# Reading a minibinder's interface with ScpB

The target is ScpB from Actinomycetes, a subunit of the SMC-Scp complex that organizes bacterial chromosomes. The site spans helices and loops, mixing hydrophobic and charged patches, and an 81-residue minibinder meets it mainly through its second helix and the following loop.

Target sequence: MHHDFGDVDEADPVLAGRELEAVLESILLVVDTPVDEETLASVTGIDRRTIATTLRAMASGFDERGSGFDLRYAADGWRFYTRNEHAPYVERLLLDGARSKLTRAALETLAVVAYRQPLTRARVSAVRGVNVDGVMRTLLARGLIAEAGTDPETNATTYVTTEMFLERLGLASLADLPPLAPLLPDVDLIDDISEGLEDEPRFAKLNNRGGAARGTGGAIGTGPRQTDMDVDE

Starting binder: MNVFLRLFLKYMQKKTGKNFDPDDFNPDDPDDRKVFRKFILFILDFLFYYGGPLNVSAFSEDDEELQELFEDEFEKFFRRR

Here is the predicted structure of the unmutated complex.
């Protein structure tokens, strides 16, 4: 007993009370997916039963004081969520941000990857009917898709969606996507989406301007595969 | 997820005038497949912005704020595209 207090490298104090709550809050702050009680127990050195009791008390305390944090057990783990009553404020931030809002082209490409993965860039391009090099590069750089392997027939790189993609959608796995993947032939997805907008009277005026992929590219119609060559500006 | 499809079909009917019965919706029907494809693109976009931060997957079908959010995003998604 006393000797154990003298051990140098084993100075893990027994966490209790508010100190344990603060550690759990810190861990929950940085995770983007639910964390199970076994993992929390392993990290803190506290038995699982005490972890569960503490988290339930914390959740009740957040509720009682009207905190913006909704601490919940779901999908076999604990995570912070926002509360429904605060949704209007949160969505203003999300809608007003000019940050990583996906362009229509990026969204269409991401949908193809999400539902048809793993697939090659050539296959994505065939489904989209356009060159997708720029959009794929953007999705890669944002961490929404990643290289996964090679197609055995063509030796070309295949692509999949990432954990960051799932975290953004609030999904635990790809299986939680709307179960419509078997109904999506490679080619028909993109054509039907475009066609629907053109058929709506209220969208016709706006859609005419947007044509296929903003055909009104400000860049000249000639040869600027690297209009970014403006860059050598 | 059936909640989001029912809401989507409701607004598609309102916008197109065509009758989409969620209980008779058949993805093997070519016309219904077109609606399904629009739904897929919309719901991926919707969840991309609201799935994680707002946990909209946990909302009930009767939630008035969900319905308002869904309708607003539906109008934005199809107005500019």
């Amino acid at each position: 007993m006393h000797h154990d207090f003298g051990d140098v490298d084993e100075a893990d104090p027994v966490l209790a009370g508010r100190e344990l709550e603060a550690v759990l809050e810190s861990i929950l702050l940085v995770v983007d997916t639910p964390v199970d009680e076994e993992t929390l127990a392993s990290v803190t050195g506290i038995d699982r039963r005490t972890i569960a009791t503490t988290l339930r008390a914390m959740a009740s305390g957040f509720d009682e004081r009207g905190s913006g944090f909704d601490l919940r057990y779901a999908a076999d783990g604990w995570r912070f969520y926002t509360r429904n009553e605060h949704a209007p404020y949160v969505e203003r931030l999300l809608l007003d941000g000019a940050r990583s809002k996906l362009t229509r082209a990026a969204l269409e490409t991401l949908a193809v990857v999400a539902y048809r993965q793993p697939l090659t860039r050539a296959r994505v391009s065939a489904v989209r009917g356009v060159n997708v090099d720029g959009v794929m590069r953007t999705l890669l750089a944002r961490g929404l898709i990643a290289e996964a392997g090679t197609d055995p027939e063509t030796n070309a790189t295949t692509y999949v969606t990432t954990e960051m993609f799932l975290e953004r959608l609030g999904l635990a796995s790809l299986a939680d996507l709307p179960p419509l993947a078997p109904l999506l032939p490679d080619v028909d997805l993109i054509d039907d989406i475009s066609e629907g907008l053109e058929d709506e009277p209220r969208f016709a005026k706006l859609n005419n301007r947007g044509g296929a992929a903003r055909g009104t590219g400000g860049a000249i119609g000639t040869g600027p595969r690297q209009t970014d060559m403006d860059v050598d500006e | 997820m059936n909640v989001f499809l029912r809401l989507f079909l409701k607004y598609m009917q309102k916008k197109t005038g065509k009758n989409f019965d969620p209980d008779d919706f058949n993805p093997d029907d070519p016309d219904d497949r077109k609606v399904f494809r629009k739904f897929i693109l919309f719901i991926l976009d919707f969840l991309f912005y609201y799935g994680g931060p707002l946990n909209v997957s946990a909302f009930s079908e009767d939630d008035e704020e969900l319905q308002e959010l869904f309708e607003d995003e539906f109008e934005k998604f199809f107005r500019r595209r």

All structures and binding effects here are computed, not measured, and may be mistaken. Each candidate mutates the parent sequence, meaning the best binder so far.

1. Tighter or looser binding after Tyr49Ala, Tyr50Glu, Asp63Glu and Glu73Lys? Looser, the prediction says, with no reliable pose. In the parent, the helix 2 tyrosines rest against target Lys101, Glu91 and Leu94, and Asp63 hydrogen-bonds to target Asn84. Glu50 might be repelled by Glu91, though any of the mutations could contribute.

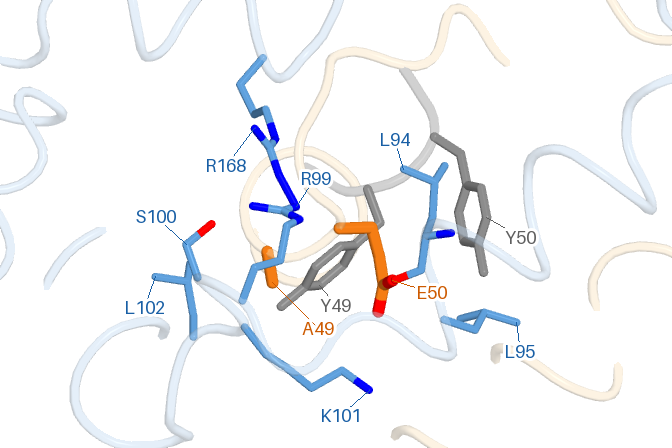
Tyr49Ala and Tyr50Glu overlaid on the parent's pose near target Leu94 and Lys101, with old side chains gray, new ones orange and target residues blue. Here and below, any dashes link polar atoms that lie close in one sampled model; the text goes by what most predictions agree on, which may be fewer bonds.

2. Would Lys38Val, Tyr49Ala, Phe78Leu and Arg81Phe be worth keeping? Not especially; predicted binding barely changes. Position 38 trades target Gly196 for Leu197, and Ala49 only grazes target Lys101. Near the binder's tail, Leu78 and Phe81 find new partners in target Phe203 and Arg104, so gains and losses may cancel.

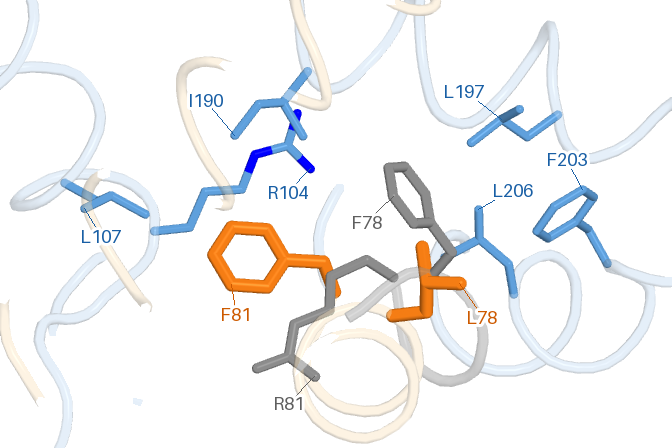
Arg81Phe and Phe78Leu near target Arg104 and Phe203.

3. Does the Gly51Trp, Gly52Asn variant bind better or worse than its parent? Worse, as modelled, and its placement is uncertain. These loop glycines lie beside target Arg168, with Gly52 making a backbone hydrogen bond to it. A bulky tryptophan may crowd that close approach.

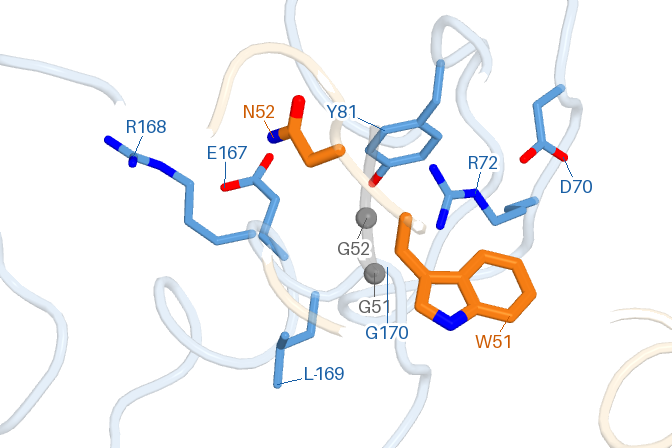
Gly52Asn and Gly51Trp near target Arg168, Leu169 and Gly170.

4. Is binding tighter or looser with Lys38Gln, Ile40Leu, Asp45Thr and Tyr49Leu? It is predicted to be looser, with no trustworthy pose. All sit on helix 2, where Ile40 nestles among target Tyr115, Leu180 and Leu184, and Asp45 meets target Leu107. Leucine keeps isoleucine's greasiness but changes its shape, which might matter here.

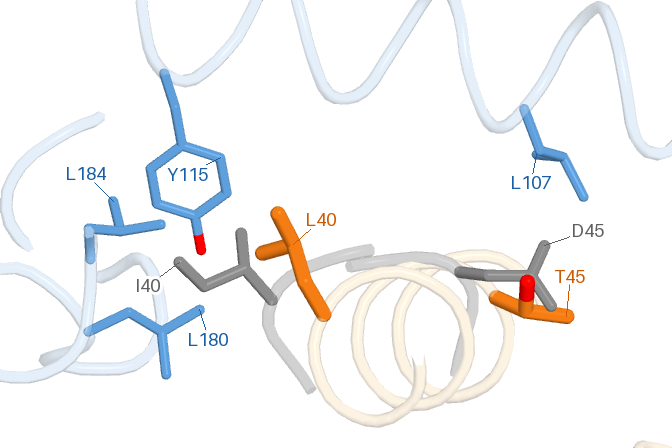
Ile40Leu and Asp45Thr near target Leu107, Tyr115 and Leu180.

5. Are Glu65Asp and Arg79Lys worth adopting? Not really; computed binding stays about level. Both preserve charge at peripheral positions: residue 65 in helix 3 still brushes target Glu85 and Pro88, and residue 79 has no lasting partner either way.

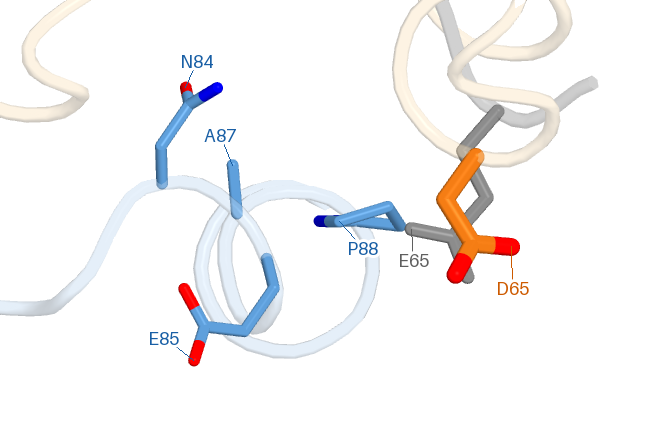
Glu65Asp near target Asn84, Glu85 and Pro88.

6. Would a binder with Asp28Pro, Pro53Gly, Glu65Lys and Phe77Met do better or worse? Neither, by prediction. Loop position 53 loses its backbone hydrogen bond to target Thr82, while binder Arg37 gains one to target Leu183, perhaps compensating. The other mutated positions touch ScpB lightly or not at all.

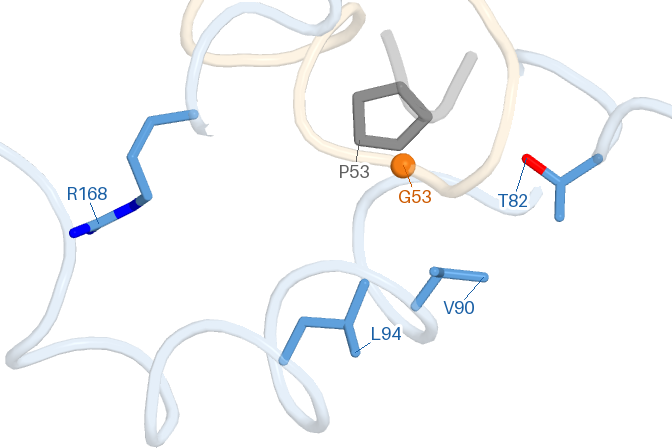
Pro53Gly near target Thr82, Val90 and Leu94.

7. Tighter or looser after Arg33Ala and Glu75Ser? Neither, really, in the model. Alanine gives up Arg33's contact with target Leu183, and position 75 stays unengaged. The binder resettles, bringing its Phe36 against target Pro178 and Pro179, so Arg33 seems dispensable here. The starting binder remains the parent.

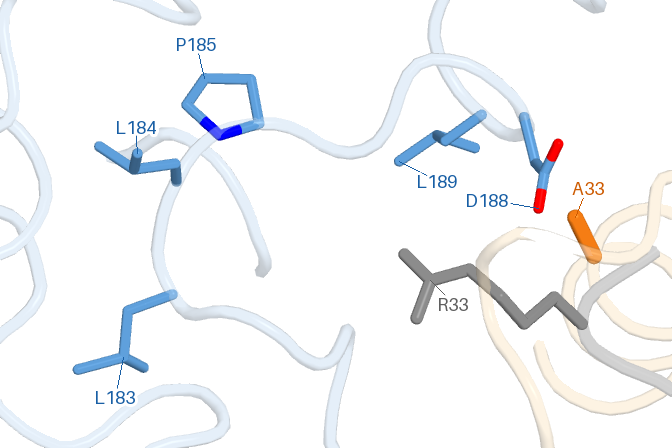
Arg33Ala near target Leu183 and Leu184.

8. Would Lys38Glu and Leu54Ile earn a place? No, predicted binding declines and the docking becomes doubtful. Lys38 lies against target Gly196, in an acidic stretch that could repel glutamate. Leu54 rests on target Ala87 and Val90, where isoleucine's different branching might also fit poorly.

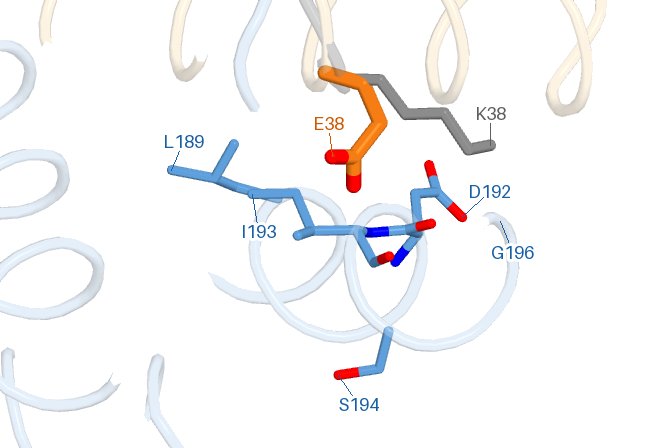
Lys38Glu overlaid on the parent's pose near target Asp192 and Gly196.

9. Does the variant with Lys38Tyr, Ile40Phe, Gly51Ile and Phe78Val bind better or worse? Worse, according to the prediction, with no dependable pose. It brings rings into helix 2 near target Gly196 and Tyr115, and a branched side chain beside target Arg168. Crowding is plausible, but no single culprit can be identified.

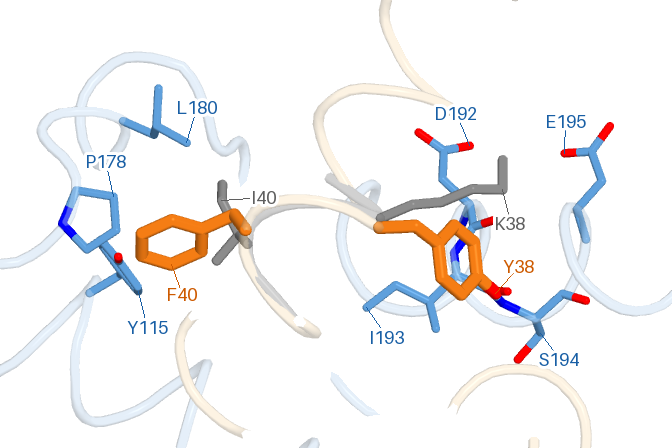
Ile40Phe and Lys38Tyr overlaid on the parent's pose near target Tyr115, Leu180 and Asp192.

10. Tighter or looser with Asp28Ser, Phe48Tyr, Gly52Glu and Glu73Ser? Much tighter, as predicted, and this becomes the parent. Tyr48 keeps phenylalanine's contacts with target Leu102, Leu144 and Arg168 and adds a hydrogen bond to target Arg142, as its hydroxyl allows. Glu52 retains the backbone bond to Arg168 and now leans against that residue, despite the like charge of target Glu91 nearby. The serines make little contact. Positions 48 and 52 look like the main contributors, though neither is tested alone.

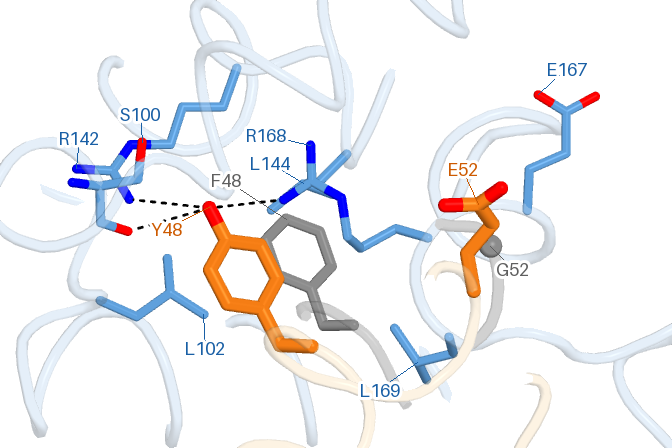
Phe48Tyr and Gly52Glu near target Leu102, Arg142, Leu144 and Arg168.

11. Would Leu41Val and Phe77Pro be worth keeping? No, modelled binding falls sharply, leaving no credible pose. Leu41 sits against target Leu107 and Glu108, while Phe77 covers target Arg104 and Leu107. Valine has less reach and proline can disrupt helix 3, so either could undo this shared patch.

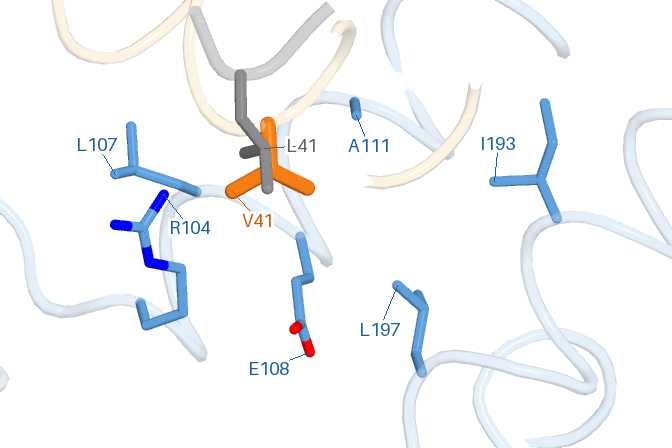
Leu41Val near target Leu107, Glu108 and Ala111.

12. Is the Pro27Tyr, Tyr49Gln variant a better or worse binder? Better; predicted binding improves, and both mutations carry forward. Loop position 27 moves from target Leu183 to Ala181 and Leu184, a hydrophobic surface suited to a ring. Gln49 loses tyrosine's hydrogen bond to the backbone of target Leu102, but binder Tyr48 gains target Leu169. The benefit may come from Tyr27 or from the overall repositioning.

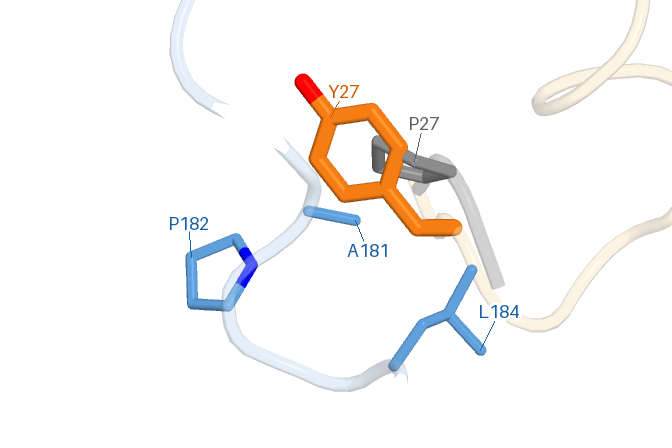
Pro27Tyr near target Ala181 and Leu184, with the earlier binder overlaid on the candidate's pose.

13. Tighter or looser after Leu47Phe and Phe77Asp? Far looser, the model says. In helix 2, Phe47 keeps target Leu169 and adds Leu171, but Asp77 abandons phenylalanine's contact with target Leu197. Since methionine was tolerated at 77, losing a hydrophobic side chain there is a likely cause, although Phe47 may share the blame.

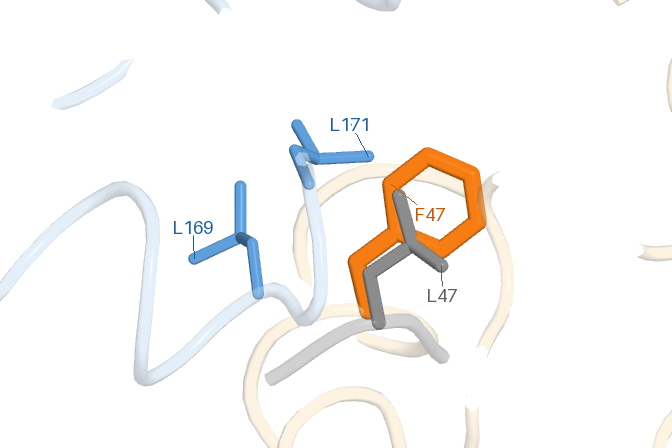
Leu47Phe near target Leu169 and Leu171.

14. Should Gln49Leu and Leu54Gln be adopted? No, computed binding drops steeply. Leu49 sits more firmly against target Lys101 than glutamine does, while Gln54 loses only a glancing touch with target Asn84. These small contact changes do not explain so large a decline.

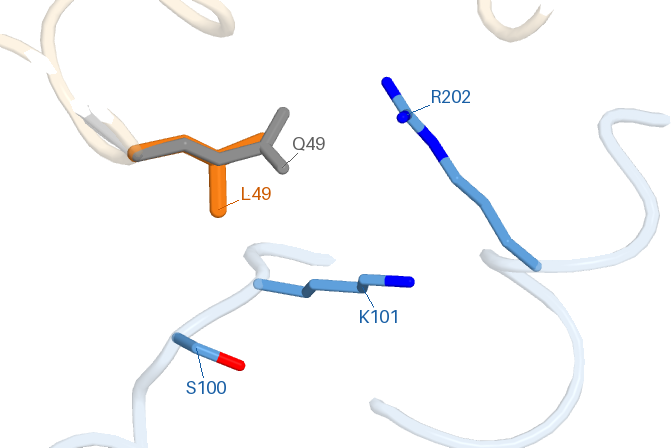
Gln49Leu near target Ser100 and Lys101, with the parent overlaid on the candidate's pose.

15. Does the Lys15Arg, Pro53His variant bind better or worse? Better, by prediction, and both mutations stay. Arg15 in helix 1 preserves the salt bridge to target Glu200. Where proline only skimmed target Thr82, His53 forms backbone hydrogen bonds with it and also contacts target Leu94. Histidine has the backbone NH that proline lacks, which may help, though glycine has one too and brought no gain in an earlier combination.

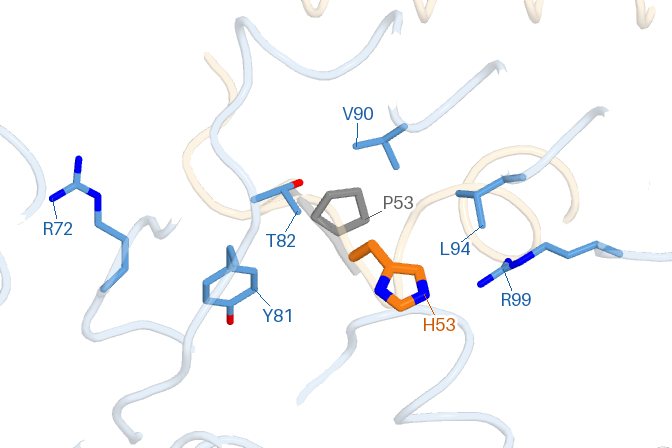
Pro53His near target Thr82, Val90 and Leu94.

Candidate 15 is the best overall, predicted to bind far better than the start, with a confidently modelled interface. It carries Lys15Arg, Pro27Tyr, Asp28Ser, Phe48Tyr, Tyr49Gln, Gly52Glu, Pro53His and Glu73Ser.

Final binder: MNVFLRLFLKYMQKRTGKNFDPDDFNYSDPDDRKVFRKFILFILDFLYQYGEHLNVSAFSEDDEELQELFEDSFEKFFRRR

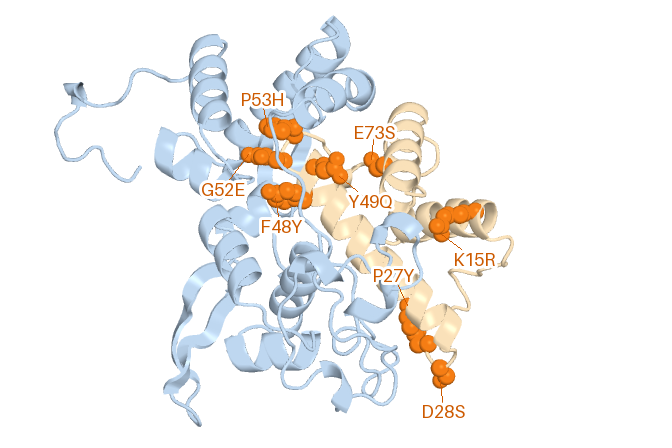
The final complex, with ScpB pale blue, the binder pale orange and side chains that differ from the start as orange spheres.

So what does ScpB want? The predictions favor a hydrophobic face on binder helix 2, with Ile40, Leu41, Leu44 and Leu47 meeting target Ile193, Leu107, Ala111 and Leu169. They favor tyrosine at 48, combining ring packing with a hydrogen bond to target Arg142, and a loop whose Glu52 and His53 pair their backbones with target Arg168 and Thr82. Binder Tyr27 and Phe77 cover outlying hydrophobic patches, while Arg15, Lys34, Arg37 and Lys38 complement the acidic stretch from target Asp192 to Glu200.

Because mutations came in groups, the cautions are tentative. The predictions argue against bulk at binder position 51, acid at 38 or 50, proline or aspartate at 77, and reshaping Ile40, Leu41, Leu47 or Leu54.